# Reshaping a Minibinder on a CopG Family Regulator, Round by Round

The surface in question is a groove-like patch on a CopG family transcriptional regulator, a member of a family of small DNA-binding proteins. It combines an exposed strand, greasy helix faces rich in isoleucine, valine and methionine, and a rim of charged side chains. A 93-residue minibinder covers it with one short strand and three helices. Every structure and every binding outcome here came from a structure prediction model; nothing was measured in an assay.

Target sequence: MTASTTMTIRVRPDVKEKLDRIASGTQRSKSFLAGEAVAAYVDRELEIIDGIKRGMADAAAGRVIPHAQAVAEMREVIAEAKRRKAAR

Starting binder sequence: GEESEFSYSKAFLRGLREGIERNIGRAIRILARLFIIVVAENKNNPPAFRAVKEFIIIILEDLDELVSSGDSSEARELSKSIRRLLEALRSAS

Predicted structure:
Amino acid sequence: MTASTTMTIRVRPDVKEKLDRIASGTQRSKSFLAGEAVAAYVDRELEIIDGIKRGMADAAAGRVIPHAQAVAEMREVIAEAKRRKAAR
Amino acid sequence: GEESEFSYSKAFLRGLREGIERNIGRAIRILARLFIIVVAENKNNPPAFRAVKEFIIIILEDLDELVSSGDSSEARELSKSIRRLLEALRSAS
């Protein structure tokens, strides 16, 4: 009952060459490696997207920061990171 | 006030903060996905679209300055990603 499906993708030649090298060195098929890579990518990207959408839904519950304050807060986070880097 | 202000979830901003502090690549991806979602969900809401676009541009410019202060190959790749996203954002007016 567990089904798999196929898809055809076009990749740059240098990407395919790198995939060939990994497959040879790990004794795994290119198809297996590509499938694992796509699954990891999709899971990671959907987690980010779902988190953003949940944040938008939470706006109706009042757990929000106004635009000007959000800009200022994130700029300060980055400014602090710059100061830490410079202090090194 | 004449116009309502756009607002951001505290949870969203916490996630973005963590990216900035620990993984700039993740922060860039969060901002890229936010732009895609806003275009898809709020195309008929120009003030919200403009506000979120402004937010993303401001943060990306600050991030580019942060990563560009180092000259490593990793910093250069991050800066390239930021600049490609900035170009896409500015073209979407």
């Amino acid at each position: 009952m567990t089904a798999s499906t196929t898809m055809t993708i076009r990749v740059r030649p240098d990407v395919k060459e790198k995939l060939d090298r990994i497959a040879s060195g790990t004794q795994r098929s290119k198809s297996f490696l590509a499938g694992e890579a796509v699954a990891a990518y999709v899971d990671r990207e959907l987690e980010i997207i779902d988190g953003i959408k949940r944040g938008m839904a939470d706006a109706a519950a009042g757990r929000v920061i106004p635009h000007a304050q959000a800009v200022a807060e994130m700029r300060e986070v980055i400014a602090e990171a710059k100061r830490r880097k410079a202090a090194r | 006030g004449e116009e309502s202000e756009f607002s951001y979830s505290k949870a969203f901003l916490r996630g973005l903060r963590e990216g900035i502090e620990r993984n700039i690549g993740r922060a860039i991806r969060i901002l890229a996905r936010l732009f895609i979602i806003v275009v898809a969900e709020n195309k008929n809401n120009p003030p919200a679209f403009r506000a979120v676009k402004e937010f993303i541009i401001i943060i990306l410019e600050d991030l580019d300055e942060l990563v560009s202060s180092g000259d490593s190959s990793e910093a250069r790749e991050l800066s390239k990603s930021i600049r490609r996203l900035l170009e896409a954002l500015r073209s979407a007016s």

In the starting model, the binder's strand 1 paired with the target strand: F6, Y8 and K10 made backbone hydrogen bonds with the target's H67, I65 and R63. Helix 1 set L13 and L16 against the target's M74, helix 2 laid L34 and I37 on I52, and helix 3 placed F55, I58 and L66 along the target helix running from A70 to K85. Each round below changed the best design so far and was compared with it.

## Round 1: R29H + E54P + E65D

With R29H + E54P + E65D made in this binder, predicted binding to the target went down by a large margin, so the starting design was kept. On helix 2, R29 had sat close to the target's R44, a like charge. On helix 3, E54 had only grazed H67, while E65 had formed a salt bridge with K82. The model no longer placed the mutant confidently, so its new contacts cannot be read. Proline tends to disrupt helices, which makes E54P a plausible culprit, but the three mutations were never separated.

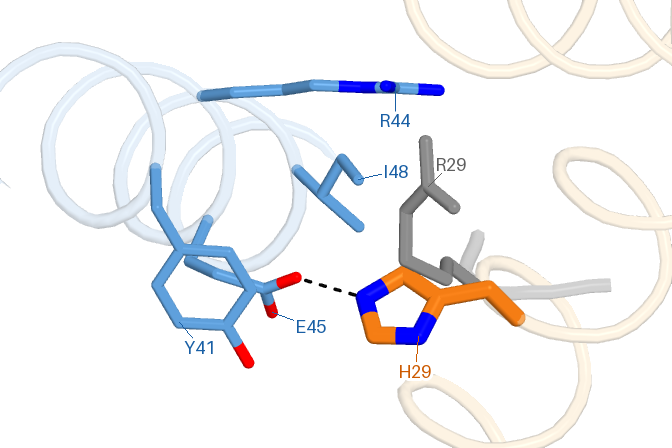
R29H on the binder, with the old side chain in gray, the new one in orange and the target's Y41, R44, E45 and I48 in blue. These views use one predicted model apiece and draw its polar contacts as dashes; the description keeps to bonds found in a majority of the models.

## Round 2: L16M + L34D

The binder was altered by L16M + L34D. Its modelled grip on the target was thereby loosened, and the starting design still stood. On helix 1, L16 had packed against the target's M74; M16 made only slight contact there. On helix 2, L34 had rested on I52, and D34 held no steady contact. I59 gained contact with I78. A likely reason is that a charged aspartate suits greasy I52 poorly, though L16M may have contributed.

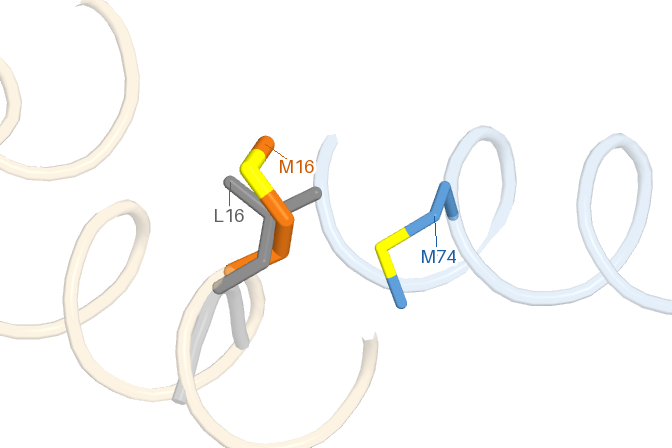
L16M on the binder, beside the target's M74.

## Round 3: L13Q + R29D + E65I

L13Q + R29D + E65I, placed in the best design so far, shifted predicted binding unfavorably, and by a lot. The starting design was retained. L13, on helix 1, had nestled among the target's I65, A70 and M74. R29 had been near R44, and E65 had been paired with K82. Again the model gave no trustworthy placement, so the new contacts are unknown. Polar glutamine would be expected to fit L13's greasy surroundings badly, but the shared result cannot be pinned on it.

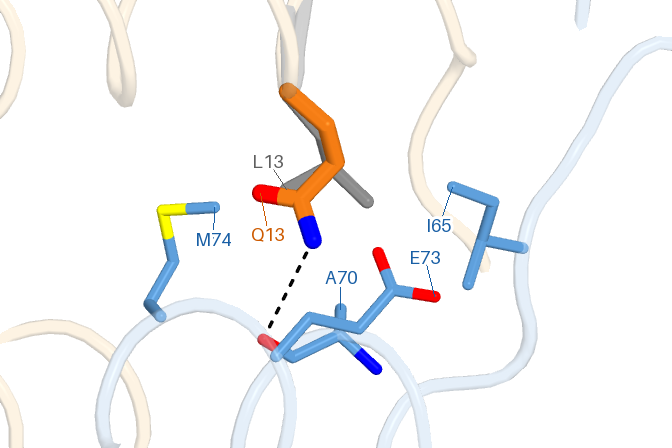
L13Q on the binder, with the target's I65, A70, E73 and M74.

## Round 4: Y8D + I30F + I37M

With Y8D + I30F + I37M in this binder, binding to the target was predicted to go down, and the starting design was kept. In strand 1, D8 retained the backbone bond with the target's I65, the hydrogen bond to H67 and the contacts with H67 and A70. On helix 2, F30 gained firmer contact with I48 and I52, and M37 still covered I52 and M56. F55 traded contact with A70 for contact with H67. These contacts do not explain the decline; the loss of Y8's aromatic ring is one possibility.

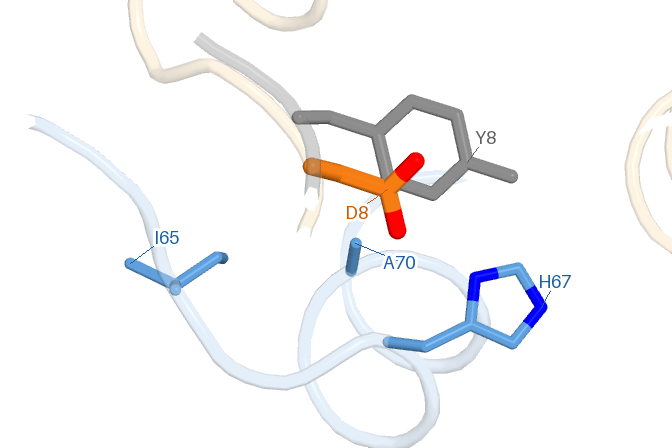
Y8D on the binder, with the target's I65, H67 and A70.

## Round 5: R33Y + A51S

The binder was altered by R33Y + A51S. Its grip on the target was thereby tightened, according to the model, and this version became the best design so far. On helix 2, R33 had bonded to the target's Y41 and formed a salt bridge with E45. Y33 gave those up for a hydrogen bond to E45 and contact with E45, I48 and I49. At the start of helix 3, A51 had hardly met H67; S51 packed against it and bonded to it through its own backbone. F6 lost its backbone bond with H67. Tyrosine probably suited this mixed patch by being both aromatic and polar, but A51S shared the gain.

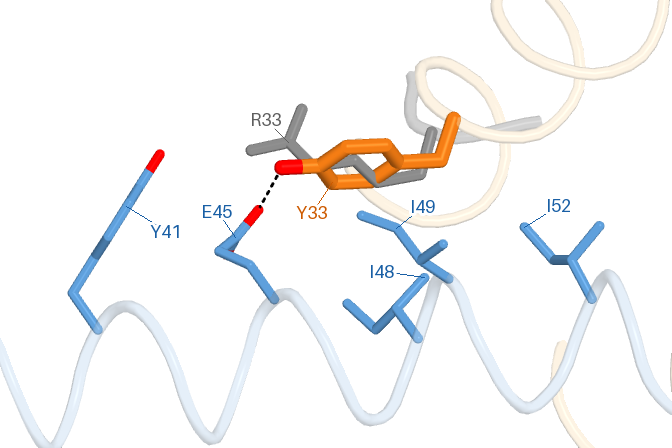
R33Y on the binder, with the target's Y41, E45, I48, I49 and I52.

## Round 6: L13F + L66W

L13F + L66W, placed in the best design so far, was predicted to shift binding unfavorably, so the Round 5 design remained in place. On helix 1, F13 kept L13's contacts with the target's I65, A70 and M74 and added E73. On helix 3, W66 kept A81 and K82 and touched K85, but lost L66's contact with I78 and its backbone hydrogen bond to K85. Nearby, E65 lost its salt bridge with K82. Tryptophan's bulk may have disturbed this end of the helix, although L13F was changed too.

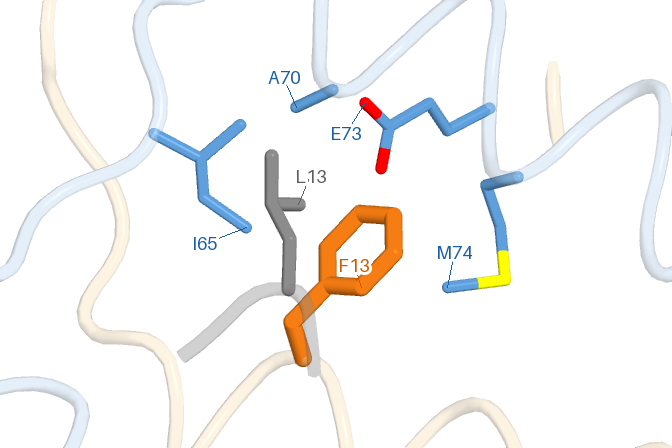
L13F on the binder, with the target's I65, A70, E73 and M74.

## Round 7: A11Q + Y33H + E41D

With A11Q + Y33H + E41D in this binder, predicted binding stayed about where it was, and the Round 5 design was carried on. On helix 2, H33 reproduced all of Y33's contacts: the hydrogen bond to the target's E45 and the packing on E45, I48 and I49. Q11, on helix 1, brushed G51, R54, G55 and D58, where A11 had reached nothing steadily. D41 lost most of E41's contact with M56, as might be expected of a shorter side chain.

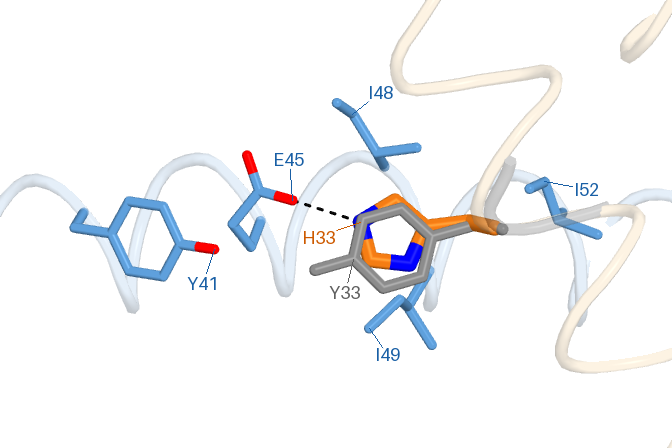
Y33H on the binder, with the target's Y41, E45, I48, I49 and I52.

## Round 8: V38I + F55L

The binder was altered by V38I + F55L. Its predicted grip on the target was thereby loosened, leaving the Round 5 design in front. V38, on helix 2, had no steady contact with the target, and neither did I38. On helix 3, F55 had covered A70, V71 and M74, while L55 kept only V71. S51 also lost its backbone bond to H67, though F6 regained one. Leucine's smaller, non-aromatic side chain probably filled less of the space, but V38I was not tested apart.

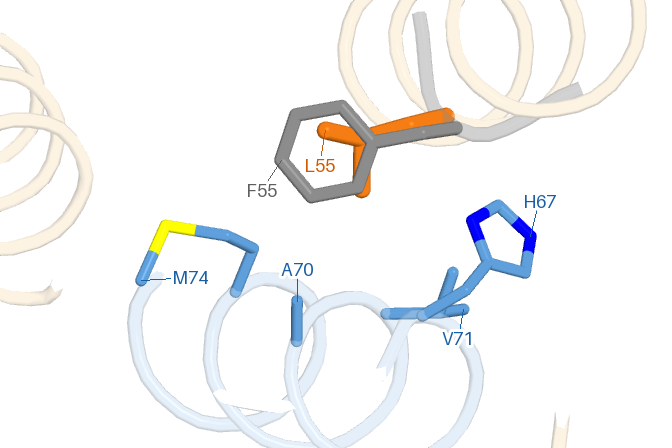
F55L on the binder, with the target's H67, A70, V71 and M74.

## Round 9: K10Y + S51A

K10Y + S51A, placed in the best design so far, shifted predicted binding unfavorably, and the Round 5 design was kept. At the start of helix 1, Y10 held K10's backbone bond with the target's R63, stayed on R63 and I65, and added V64. On helix 3, A51 lost the backbone bond to H67 and most of the contact with it. F6 recovered its own bond with H67. The weakened hold at 51 may have mattered, but the contacts do not settle which mutation was responsible.

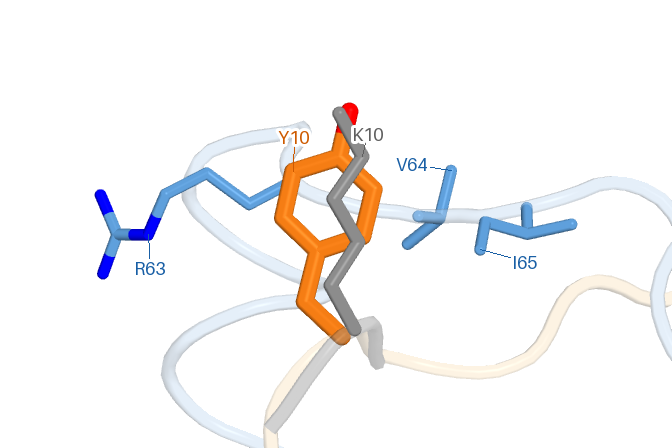
K10Y on the binder, with the target's R63, V64 and I65.

## Round 10: S51T + L66F + S69D

With S51T + L66F + S69D in this binder, binding was predicted to go down, and the Round 5 design stayed. All three sites lie on helix 3. T51 still touched the target's H67 but lost the backbone bond to it. F66 met A81, K82 and K85, yet gave up I78 and the backbone bond to K85. D69 only skimmed K85, where S69 had made a hydrogen bond. The weaker polar hold on K85 is a reasonable explanation, shared between two of the mutations.

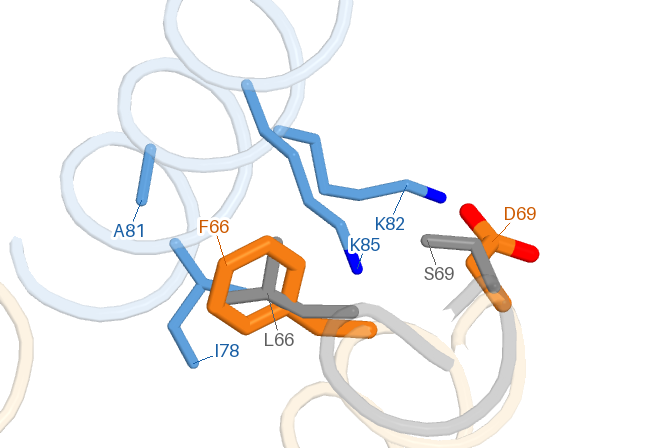
L66F and S69D on the binder, with the target's I78, A81, K82 and K85.

## Round 11: L13A + R26L + S69P

The binder was altered by L13A + R26L + S69P. Its grip on the target was thereby loosened, the model predicted, and the Round 5 design held its place. On helix 1, A13 lost contact with the target's A70 and only grazed I65 and M74. On helix 2, L26 stayed on I48 as R26 had. On helix 3, P69 lost the hydrogen bond to K85. Alanine was probably too small to fill L13's place, but S69P may also have cost something.

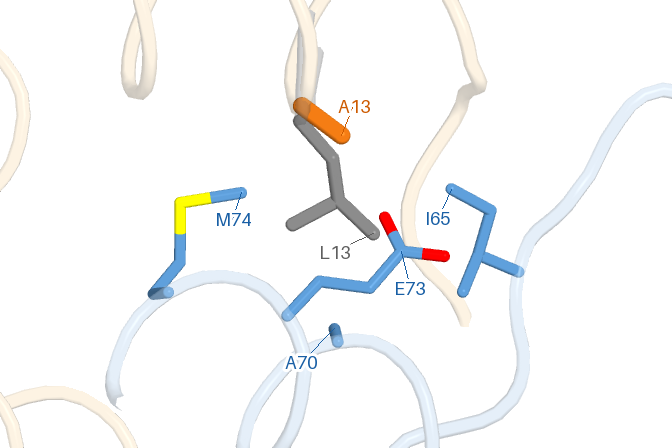
L13A on the binder, with the target's I65, A70, E73 and M74.

## Round 12: Y8H + K10I + G15M

Y8H + K10I + G15M, placed in the best design so far, shifted predicted binding favorably, and the result became the new best. In strand 1, H8 preserved every contact of Y8, including the backbone bond with the target's I65 and the hydrogen bond to H67. I10 kept the backbone bond with R63 and added V64 to its contacts. On helix 1, M15 packed on G51, which G15 could not reach. S9's side chain gained a bond to the backbone of G55, while S51 lost its backbone bond to H67. Extra greasy contact from I10 and M15 may account for the gain, but the three were not separated.

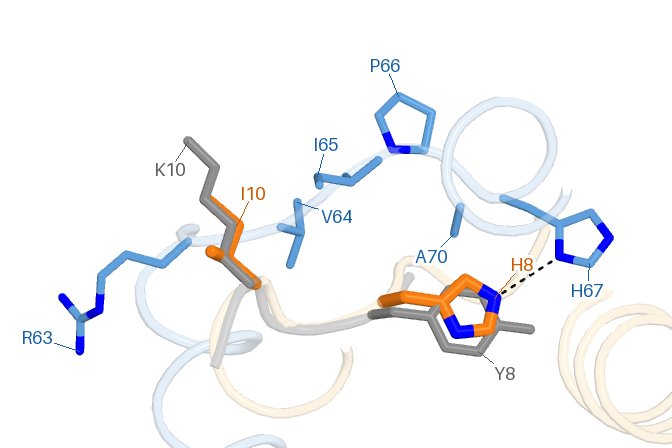
Y8H and K10I on the binder, with the target's R63, V64, I65, P66, H67 and A70.

## Round 13: S7Y + S69M + G70D

With S7Y + S69M + G70D in this binder, predicted binding stayed roughly level, and the Round 12 design was kept. In strand 1, Y7 spread from the target's V64 onto I65 and P66. At the end of helix 3, M69 exchanged S69's hydrogen bond to K85 for contact with K82, K85 and A86, and D70 formed a salt bridge with K85. Meanwhile E5 and S51 lost contact with H67. Those losses may have offset the new contacts.

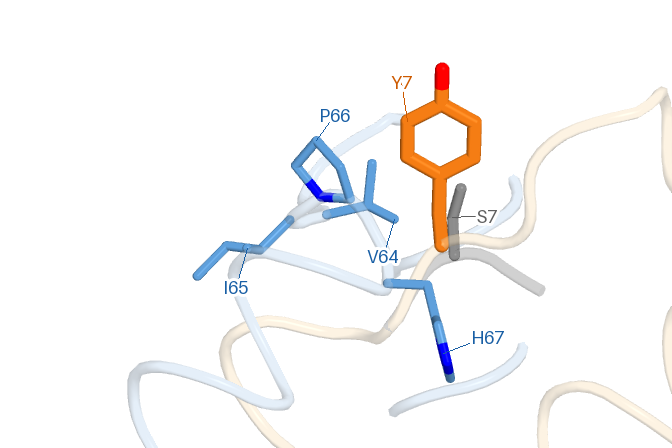
S7Y on the binder, with the target's V64, I65, P66 and H67.

## Round 14: H8W + I20H + F55L

The binder was altered by H8W + I20H + F55L. Its predicted grip on the target was thereby greatly loosened, and the Round 12 design remained the one to beat. H8 had bonded with the target's I65 and H67, I20 on helix 1 had packed on V77 and I78, and F55 had covered A70, V71 and M74. The model found no reliable placement for the mutant, so no replacement contacts can be described. Polar histidine in I20's greasy setting is one likely problem among three candidates.

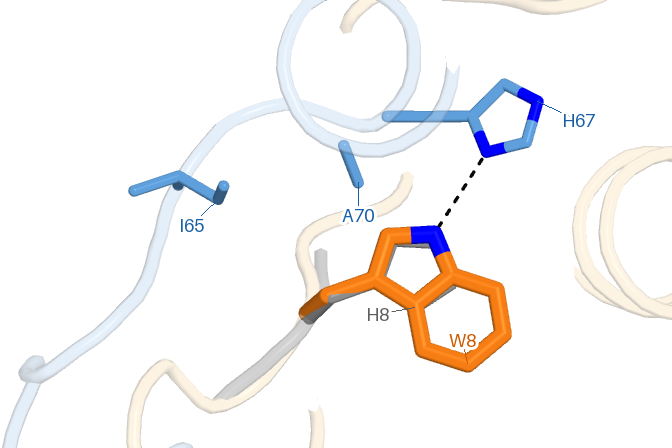
H8W on the binder, with the target's I65, H67 and A70.

## Round 15: L34Y + I58V + L66Y

L34Y + I58V + L66Y, placed in the best design so far, was predicted to shift binding favorably, and it became the new best. On helix 2, Y34 stayed on the target's I52. On helix 3, V58 kept R75 but lost V71. Y66 gave up I78, gained contact with K85, and retained A81, K82 and the backbone bond to K85. F6 regained its backbone bond with H67. Unlike W66 and F66, Y66 combined an aromatic ring with that backbone bond, which may have helped; the other two mutations came with it.

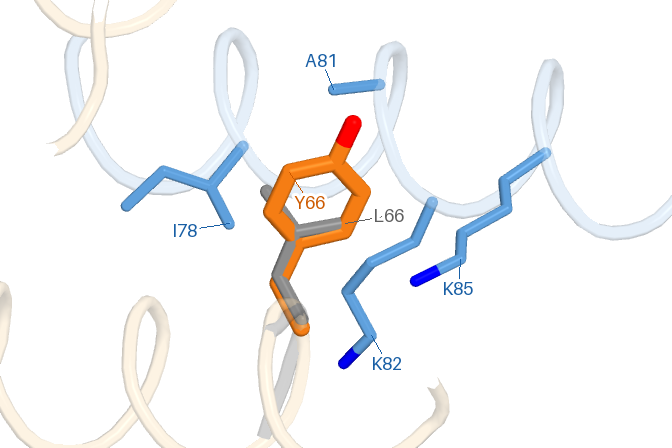
L66Y on the binder, with the target's I78, A81, K82 and K85.

## Round 16: S7Y + S51A + E54H

With S7Y + S51A + E54H in this binder, binding was predicted to stay about the same, so the Round 15 design was kept. Y7 again extended from the target's V64 to I65 and P66. On helix 3, A51 still packed on H67, and H54 matched E54's hydrogen bond to H67 and its packing there. With two of the three sites keeping their contacts, a small net effect seems reasonable.

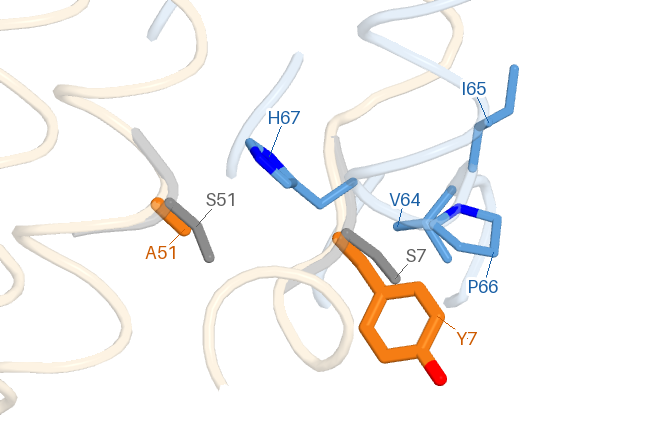
S7Y and S51A on the binder, with the target's V64, I65, P66 and H67.

## The overall best

The Round 15 design finished as the overall best, predicted to bind far better than the starting binder. It carried R33Y, A51S, Y8H, K10I, G15M, L34Y, I58V and L66Y.

Final binder sequence: GEESEFSHSIAFLRMLREGIERNIGRAIRILAYYFIIVVAENKNNPPAFRSVKEFIIVILEDLDEYVSSGDSSEARELSKSIRRLLEALRSAS

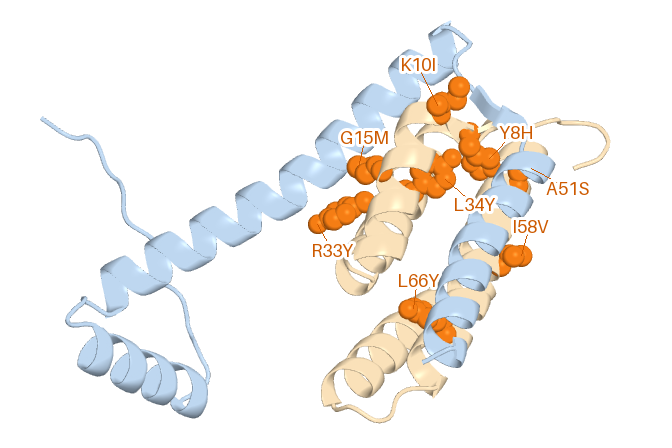
The whole final complex, with the target in pale blue, the binder in pale orange and the side chains that differ from the start as orange spheres.

## What this target wants from a binder

The predictions favored a strand that pairs with the target's R63, I65 and H67. Within it, position 8 did best as histidine, with aspartate and tryptophan appearing only in weakened sets. Isoleucine at 10 arrived with a gain; tyrosine there arrived with a loss. Position 7 accepted serine or tyrosine.

On the greasy faces, the predictions favored keeping L13, L16, I20 and F55. Glutamine, phenylalanine and alanine at 13 all came with losses, as did both trials of leucine at 55, though always alongside other mutations. Position 34 favored an uncharged side chain against I52: tyrosine came with a gain, aspartate with a loss.

Near E45, I48 and I49, position 33 favored an aromatic side chain that can also hydrogen bond, with tyrosine and histidine about equal. Around K82 and K85, the predictions favored tyrosine at 66 and glutamate at 65. Tryptophan and phenylalanine at 66 lost the backbone bond to K85. Serine at 69 was a safe choice; aspartate and proline there came with losses.

Position 51 remains unsettled: serine entered with a gain, but alanine came once with a loss and once with no clear change. What the predictions most clearly advise against is placing polar or charged groups against the greasy faces, and proline within helix 3, with the caution that no mutation was tested alone.